# Designing a minibinder for protocatechuate 3,4-dioxygenase

The target is bacterial protocatechuate 3,4-dioxygenase subunit alpha.

Target sequence: MGKPTPSQTVGPFFARELLWADGGTVLFADRGERITVTGRVLDGAGAPVIDALFETWQVDSTGRVPSGGSSARPYGYGRISTGSDGGYALDTVMPGAFTGPRGERYAPQLSVTIFARGLLKGVQTRVFLAPLEAIKDDPLARAIGDPQRLQTLVATRDAADPRIYRWDVRLRGAGETVFIEI

Starting binder: RKKLDKEVIIKPLFVRKKGNLTIRNYLYKLKDGSAKLKSTIYPDDGEPIEFFSISSLFFFDIN

Computed backbone of the complex, before any changes:
């Protein structure tokens, strides 16, 4: 039997107060294809989750863990908040496929952490920037297995603008996003 | 406390002046490819409040 989940916030502060000026534009030393990852964070009733903290971490366009940056402009890390419609938009570089420490091959993806009112703690997930049929060998995709569950982690490339990837996060309910523990 | 092999410290890009709060962000990039982001809020009266995020590229468990 599962434990009840008490509500949680980002302490006494609104998520937008924790942002830095360029936190929604992820920077890198290398030149890669710039993309936008956008969508909404939704609760179990399908309502927008307002003022959620949305954080990302990723490899660079060559599949390497980014190094460098400065105290004002860190490489590879993003921090944004959701607006009144639950919407978020991250400007970043398309991550390359990458190799893990035991030789595992990871598909292009972002590591995502979300803090929101109504959560016991931050939730962690990943978003694939590749279609379902292209990620079958990814360690996370293999661990999930079920295509319906895996689909909740796959961003949809916009039909009109191929640099836009759309991904909604559903914290509970029908179509609930798969969350991971680290 | 273990010394990190590589770290980048992010100073606050905006300082919120509501009741004299100062917020500093510290990003630590760990040898295993993880990132740890520490946000420290310094009120005028009282102890600093810390808020942590940890993100990994390689390690995960599924419910």
């Amino acid at each position: 039997m599962g434990k009840p989940t008490p509500s949680q916030t980002v302490g006494p502060f609104f998520a937008r107060e924790l942002l830095w000026a360029d936190g929604g534009t992820v920077l890198f030393a290398d030149r890669g294809e710039r993309i936008t990852v956008t969508g909404r964070v939704l609760d179990g009733a399908g309502a927008p989750v307002i003022d959620a903290l949305f954080e990302t971490w990723q490899v660079d366009s060559t599949g390497r863990v980014p190094s460098g940056g400065s105290s004002a402009r860190p490489y590879g890390y993003g921090r944004i908040s959701t607006g009144s419609d639950g919407g978020y938009a991250l400007d970043t570089v398309m991550p390359g496929a990458f190799t893990g420490p035991r030789g595992e091959r990871y598909a292009p993806q972002l590591s995502v952490t979300i803090f929101a009112r109504g959560l016991l703690k931050g939730v962690q997930t990943r978003v694939f920037l590749a279609p379902l049929e292209a990620i079958k060998d990814d360690p996370l995709a293999r661990a999930i297995g079920d295509p319906q569950r895996l689909q909740t982690l796959v961003a949809t490339r916009d039909a009109a603008d191929p640099r836009i990837y759309r991904w909604d996060v559903r914290l509970r309910g029908a179509g609930e996003t798969v969350f991971i523990e680290i | 406390r273990k010394k990190l092999d590589k770290e980048v410290i992010i100073k606050p890009l905006f300082v919120r002046k509501k009741g004299n709060l100062t917020i500093r962000n510290y990003l630590y990039k760990l040898k295993d490819g993880s990132a740890k982001l520490k946000s420290t809020i310094y009120p005028d009266d009282g102890e600093p409040i810390e808020f942590f995020s940890i993100s990994s590229l390689f390690f995960f468990d599924i419910n």

Every structure and binding effect described here is computed, not measured.

## Ser53→Lys + Leu57→Tyr

Binder Ser53 hydrogen-bonds to target Glu55, while Leu57 rests against target Trp57 and Gln58. Do larger side chains improve the starting design, our initial template?

Prediction: This variant is far less likely to bind, by the model, and has no reliable placement. Either replacement may crowd the interface.

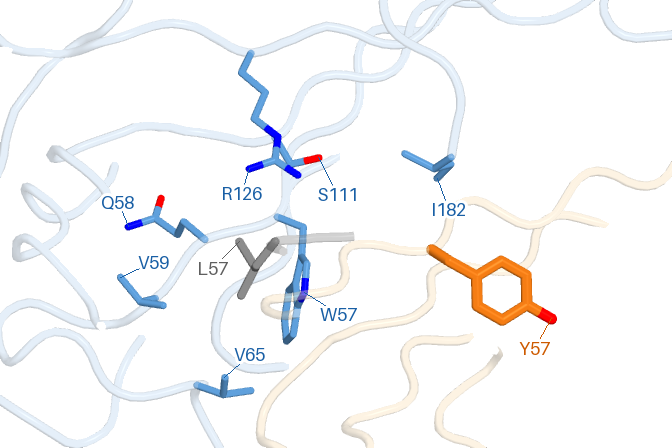
Leu57→Tyr overlaid on the template's pose, old side chain gray and new orange, with target residues including Trp57 and Gln58 in blue. Throughout, dashed lines are the polar contacts of just the one model drawn; the text counts only contacts that most of the models share.

## Leu27→Val + Phe58→Tyr

Leu27 touches target Pro74 and Tyr77; loop residue Phe58 meets target Val65, Phe98 and Tyr106. What follows from shortening one and adding a hydroxyl to the other?

Prediction: The pair is inferior by the score. Val27 loses target Tyr77 and Tyr58 loses target Val65, so reduced packing may be responsible.

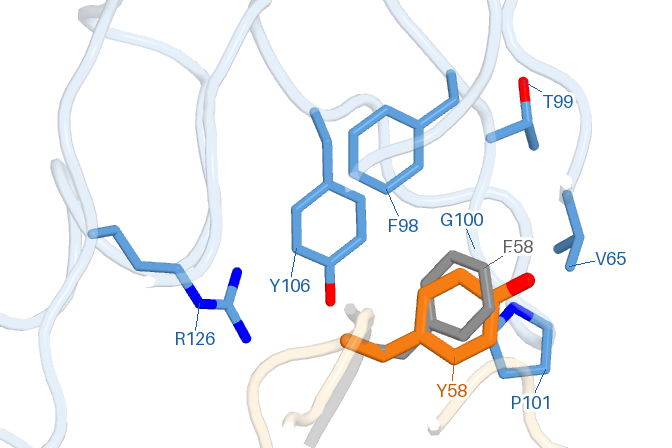
Phe58→Tyr beside target Phe98, Pro101 and Tyr106.

## Ile41→Val + Ser55→Asp

On neighboring strands, Ile41 contacts target Phe13 and Ser55 contacts target Trp57. How do a shorter side chain and an acid fare?

Prediction: They are expected to diminish binding sharply, and no dependable pose emerges. Burying a charge near target Trp57 and Glu55 could be costly.

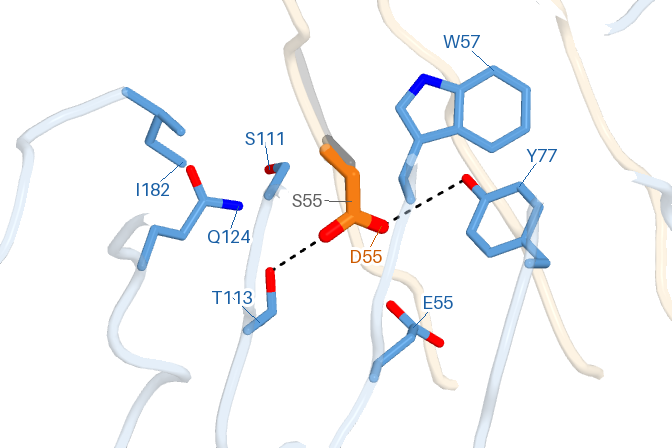
Ser55→Asp with target Glu55, Trp57 and Tyr77.

## Lys11→Leu + Gly33→Phe

Lys11 grazes target Ser71, and the Gly33 backbone hydrogen-bonds to target Trp57. Are hydrophobic replacements welcome?

Prediction: By the model, binding is much less likely, with no clear docking arrangement. A ring replacing glycine may disturb the strand's close approach.

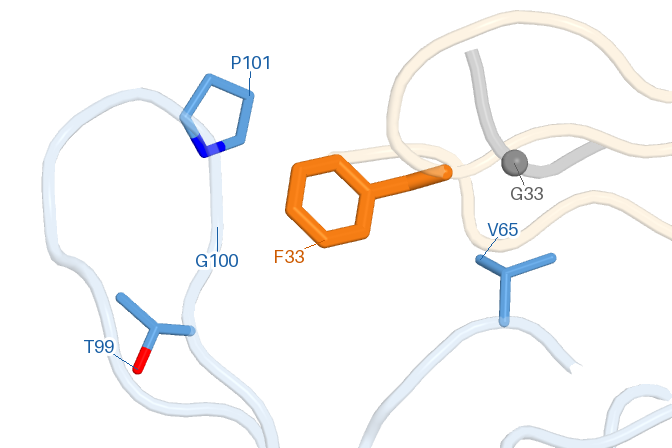
Gly33→Phe near target Val65 and Pro101.

## Ile49→Phe + Asp61→Leu

Ile49 brushes target Phe13, while Asp61 pairs backbone to backbone with target Glu181. Does more nonpolar surface help?

Prediction: The variant is far inferior by the score and cannot be placed reliably. The old contacts do not explain why.

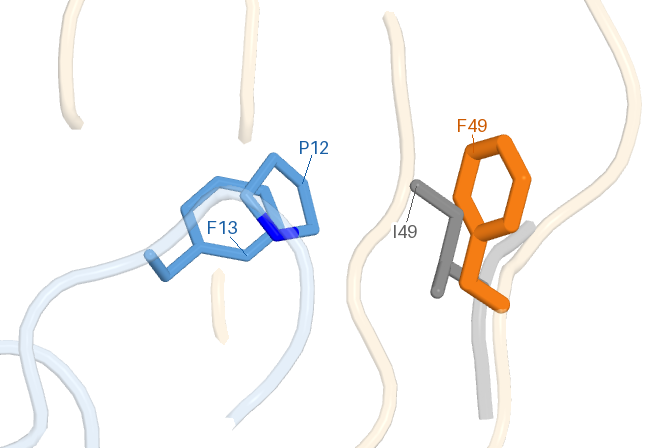
Ile49→Phe overlaid on the template's pose, near target Pro12 and Phe13.

## Ser56→Ala + Leu57→Ala

Both loop residues bond through their backbones to target Arg126. Ser56 also touches target Ile182, and Leu57 target Trp57. Is alanine enough?

Prediction: The pair is predicted to diminish binding greatly, leaving the pose uncertain. The original side chains may position the loop for its backbone bonds.

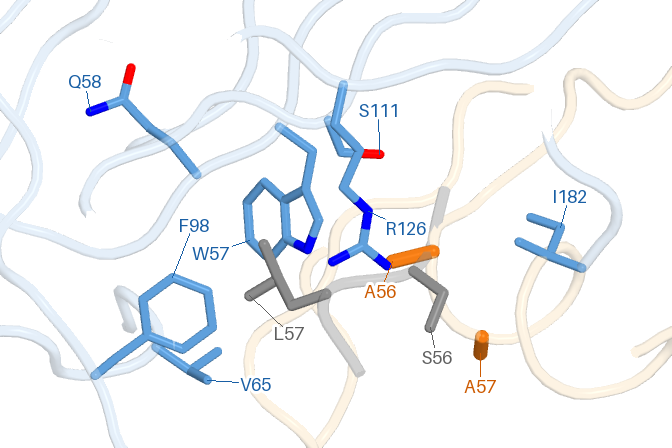
Ser56→Ala + Leu57→Ala overlaid on the template's pose, with target Trp57, Arg126 and Ile182.

## Ile54→Gln + Leu57→Val

The Ile54 backbone bonds to target Gln124, and Leu57 lies against target Trp57. What do a polar side chain and a shorter one change?

Prediction: Binding becomes far less likely, by the model, and no convincing complex forms. Every replacement of Leu57 so far accompanies a large loss, suggesting leucine's shape matters, though none is tested alone.

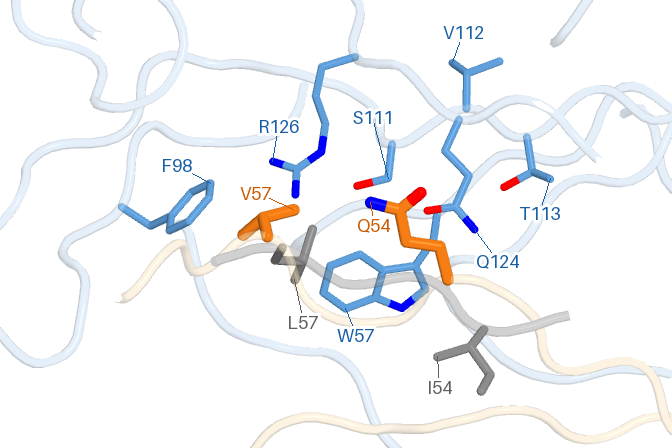
Ile54→Gln + Leu57→Val among target Trp57, Gln124 and Arg126.

## Leu13→Asn + Asn25→Arg

Leu13 contacts target Trp20 and Ala72; Asn25 hydrogen-bonds to target Arg79. Does this patch suit an amide and a positive charge?

Prediction: By the score, the result is far inferior, with no trustworthy pose. Arg25 may repel target Arg79, while Asn13 offers less hydrophobic surface.

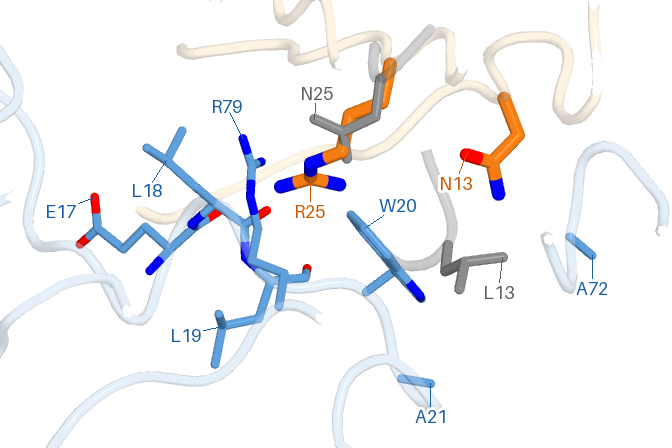
Leu13→Asn + Asn25→Arg overlaid on the template's pose, near target Trp20, Ala72 and Arg79.

## Ile54→Val + Phe60→Lys

Ile54 makes its backbone bond to target Gln124, while Phe60 nestles against target Pro139, Leu140 and Ile180. How do valine and lysine compare?

Prediction: They are expected to diminish binding severely. The binder shifts, Val54 loses the bond, and Lys60 meets target Glu181 and Ile182 instead. Losing the ring's hydrophobic packing probably contributes.

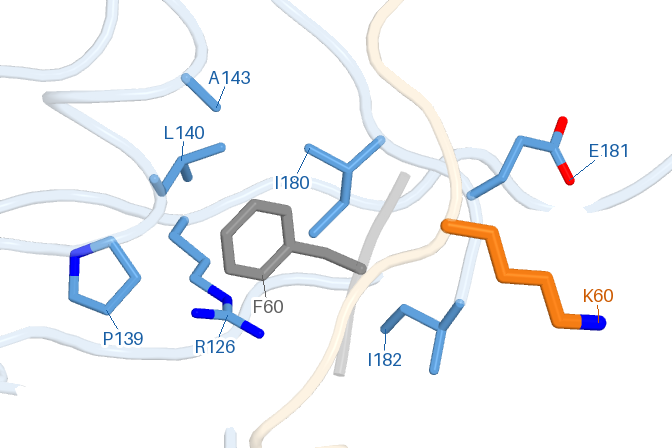
Phe60→Lys with target Pro139, Leu140 and Glu181.

## Ile10→Glu + Leu37→Met

Loop residue Ile10 touches target Ser71; strand residue Leu37 lies against target Trp20, Tyr77 and Arg79. What do an acid and a flexible nonpolar chain bring?

Prediction: This variant is more likely to bind, by the model, and becomes the template. Glu10 touches target Ser67 and bonds to the target's Gly68 backbone, while Met37 keeps both aromatic contacts. Binder Phe14 gains packing too, so several changes could contribute.

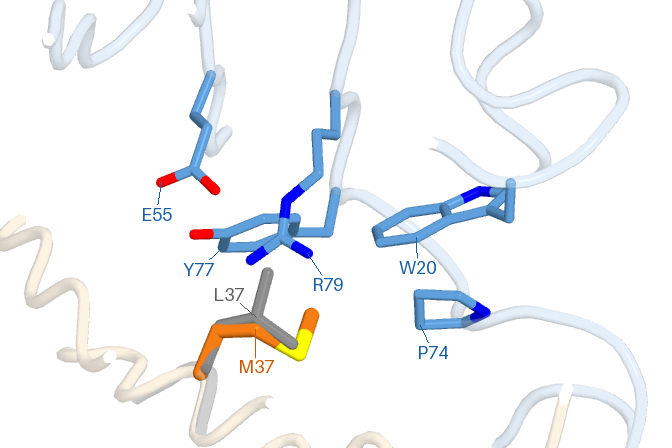
Leu37→Met beside target Trp20, Tyr77 and Arg79.

## Asn25→Asp + Glu50→Gln

Asn25 now only skims target Trp20 and Arg79, and Glu50 has no consistent partner. Does relocating a negative charge matter?

Prediction: The pair is superior by the score and joins the template. Both new residues make only faint contact, but binder Arg16 gains bonds to the backbones of target Glu17 and Leu18. Asp25 may ease repulsion between that arginine and target Arg79.

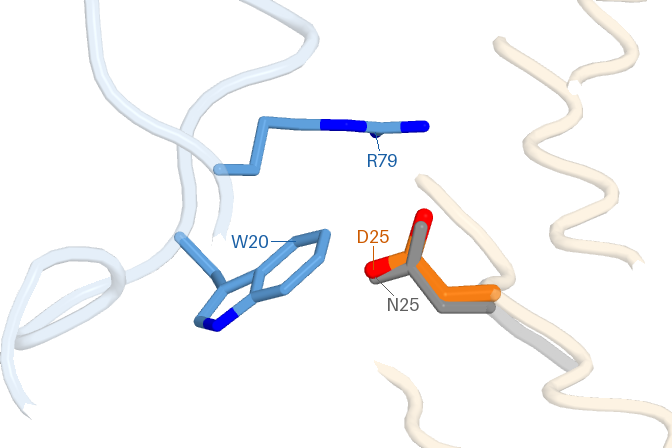
Asn25→Asp near target Trp20 and Arg79.

## Phe14→Tyr + Met37→Tyr + Ser39→Trp + Ser55→Thr

Phe14 lines the target's Ser71–Pro74 loop, and Met37 touches target Trp20 and Tyr77. Ser39 bonds to target Arg79; Ser55 meets target Trp57. Can all four grow?

Prediction: Together they are predicted to diminish binding heavily, with the placement unresolved. Bulky rings at binder positions 37 and 39 may overcrowd the sheet's face.

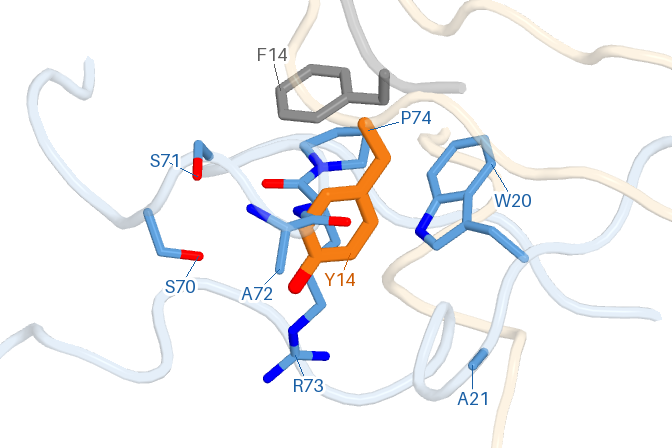
Phe14→Tyr overlaid on the template's pose, along target Ser71 through Pro74.

## Lys18→Asn + Ser53→Asn

Lys18 bonds to the backbone of target Arg16, and Ser53 to target Glu55 and Tyr77. How does asparagine serve in each place?

Prediction: The variant is less likely to bind, by the model. Asn53 keeps its bonds and adds one to target Thr113, but Asn18 loses the backbone bond, which may outweigh that gain.

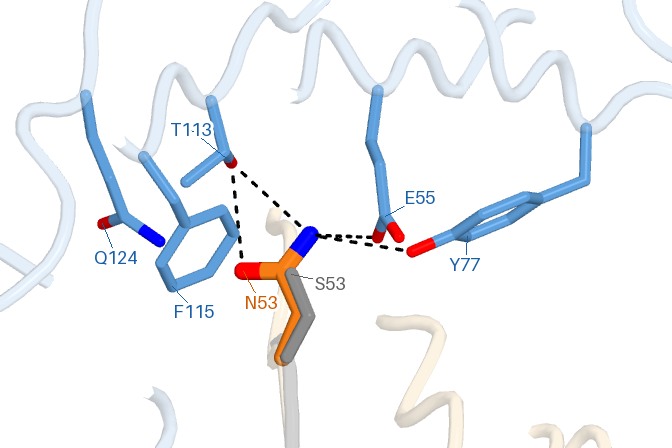
Ser53→Asn among target Glu55, Tyr77 and Thr113.

## Ile23→Asn + Ala35→Phe + Gln50→Met + Phe52→Tyr

Ala35 sits against target Trp57 and Tyr77. Ile23 lightly contacts target Glu17, while Gln50 and Phe52 graze target Gln8. What does reshaping these strand positions do?

Prediction: The outcome is far inferior by the score. Asn23 gains a bond to target Glu17, but Phe35 trades target Tyr77 for Val65, and binder Lys29 and Gly33 lose their contacts with target Trp57. The new ring may push them away.

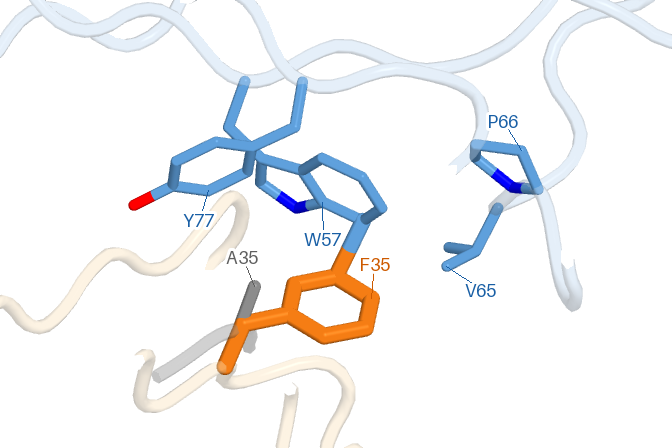
Ala35→Phe with target Trp57, Val65 and Tyr77.

## Arg16→Ser + Phe60→Lys

Binder Arg16 bonds to the target's Glu17–Leu19 backbone but lies near positively charged target Arg79. Phe60 now touches target Pro101. Is exchanging them worthwhile?

Prediction: By the model, binding is much less likely. Ser16 loses those bonds and Lys60 finds no lasting partner. A new salt bridge from binder Asp25 to target Arg79 apparently cannot compensate.

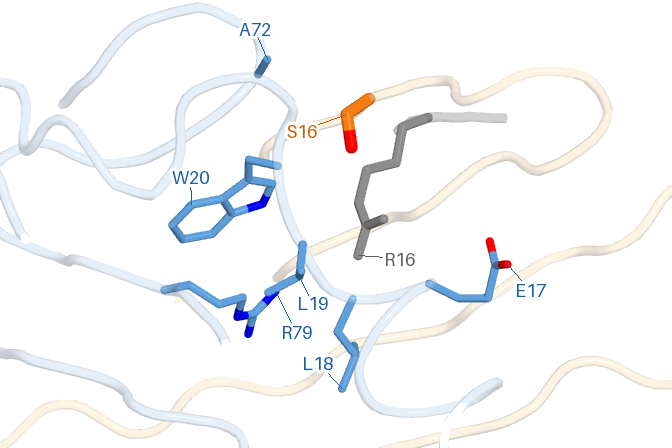
Arg16→Ser near target Glu17, Trp20 and Arg79.

## Ser55→Ile + Phe58→Tyr + Asp61→Lys + Asn63→Arg

Ser55 touches target Trp57, and Phe58 contacts target Phe98 and Tyr106. Asp61 and Asn63 currently lack stable partners. What comes of added bulk and a positive tail?

Prediction: The combination is predicted to boost binding and becomes the template. Ile55 reaches target Trp57, Tyr77, Thr113 and their neighbors, plausibly filling a pocket. Tyr58 adds a backbone bond to target Tyr106. Lys61 and Arg63 meet target Glu181, where opposite charges may help. No single replacement can take the credit.

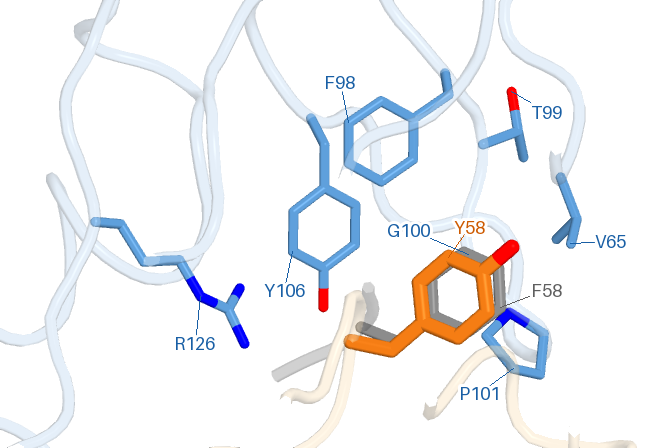
Phe58→Tyr against target Phe98, Gly100 and Tyr106.

## Lys18→Ile + Ser39→Glu

Lys18 bonds to the backbone of target Arg16, and Ser39 to target Arg79. Do a nonpolar residue and an acid suit these sites?

Prediction: The pair is far inferior by the score. Glu39 forms a salt bridge with target Arg79, but Ile18 loses the backbone bond. That loss, or the cost of burying glutamate, may dominate.

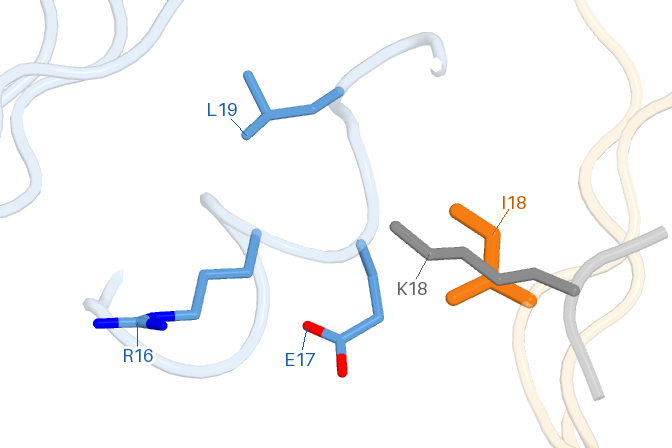
Lys18→Ile beside target Arg16, Glu17 and Leu19.

## What this target wants from a binder

The best design carries Ile10→Glu + Asn25→Asp + Leu37→Met + Glu50→Gln + Ser55→Ile + Phe58→Tyr + Asp61→Lys + Asn63→Arg. It is far superior to the start by the score, with a confidently predicted interface.

Final binder: RKKLDKEVIEKPLFVRKKGNLTIRDYLYKLKDGSAKMKSTIYPDDGEPIQFFSIISLYFFKIR

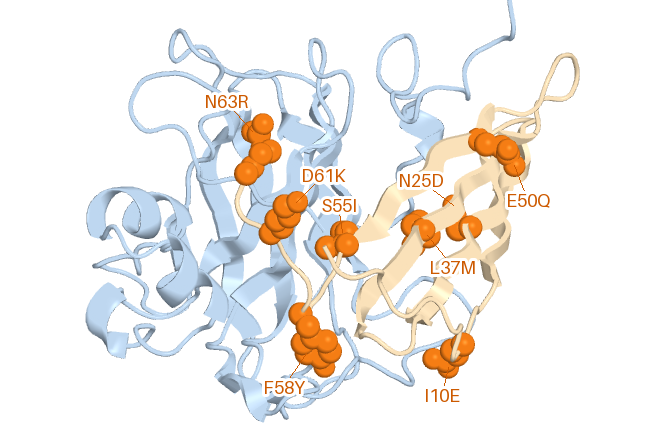
The final complex, target pale blue and binder pale orange, with side chains that differ from the start as orange spheres.

Because replacements come in groups, individual preferences are inferences. The predictions favor an interface centered on the binder's fourth strand and the following loop: hydrophobic Phe51 against target Phe115, small polar Ser53 at target Glu55, and aliphatic Ile55 and Leu57 around target Trp57. They also favor aromatic residues at binder positions 58 and 60, and a positive tail beside target Glu181.

Across the sheet, they favor nonpolar Leu27 and Met37 against target Tyr77, small residues at binder positions 33, 35 and 39, and Asp25 near target Arg79. Binder Arg16 and Lys18 supply long hydrogen-bond donors that reach the target's backbone.

The predictions argue against enlarging those small positions, charging binder positions 53 or 55, replacing Leu57 or Phe60, and giving up existing backbone bonds for a new polar contact.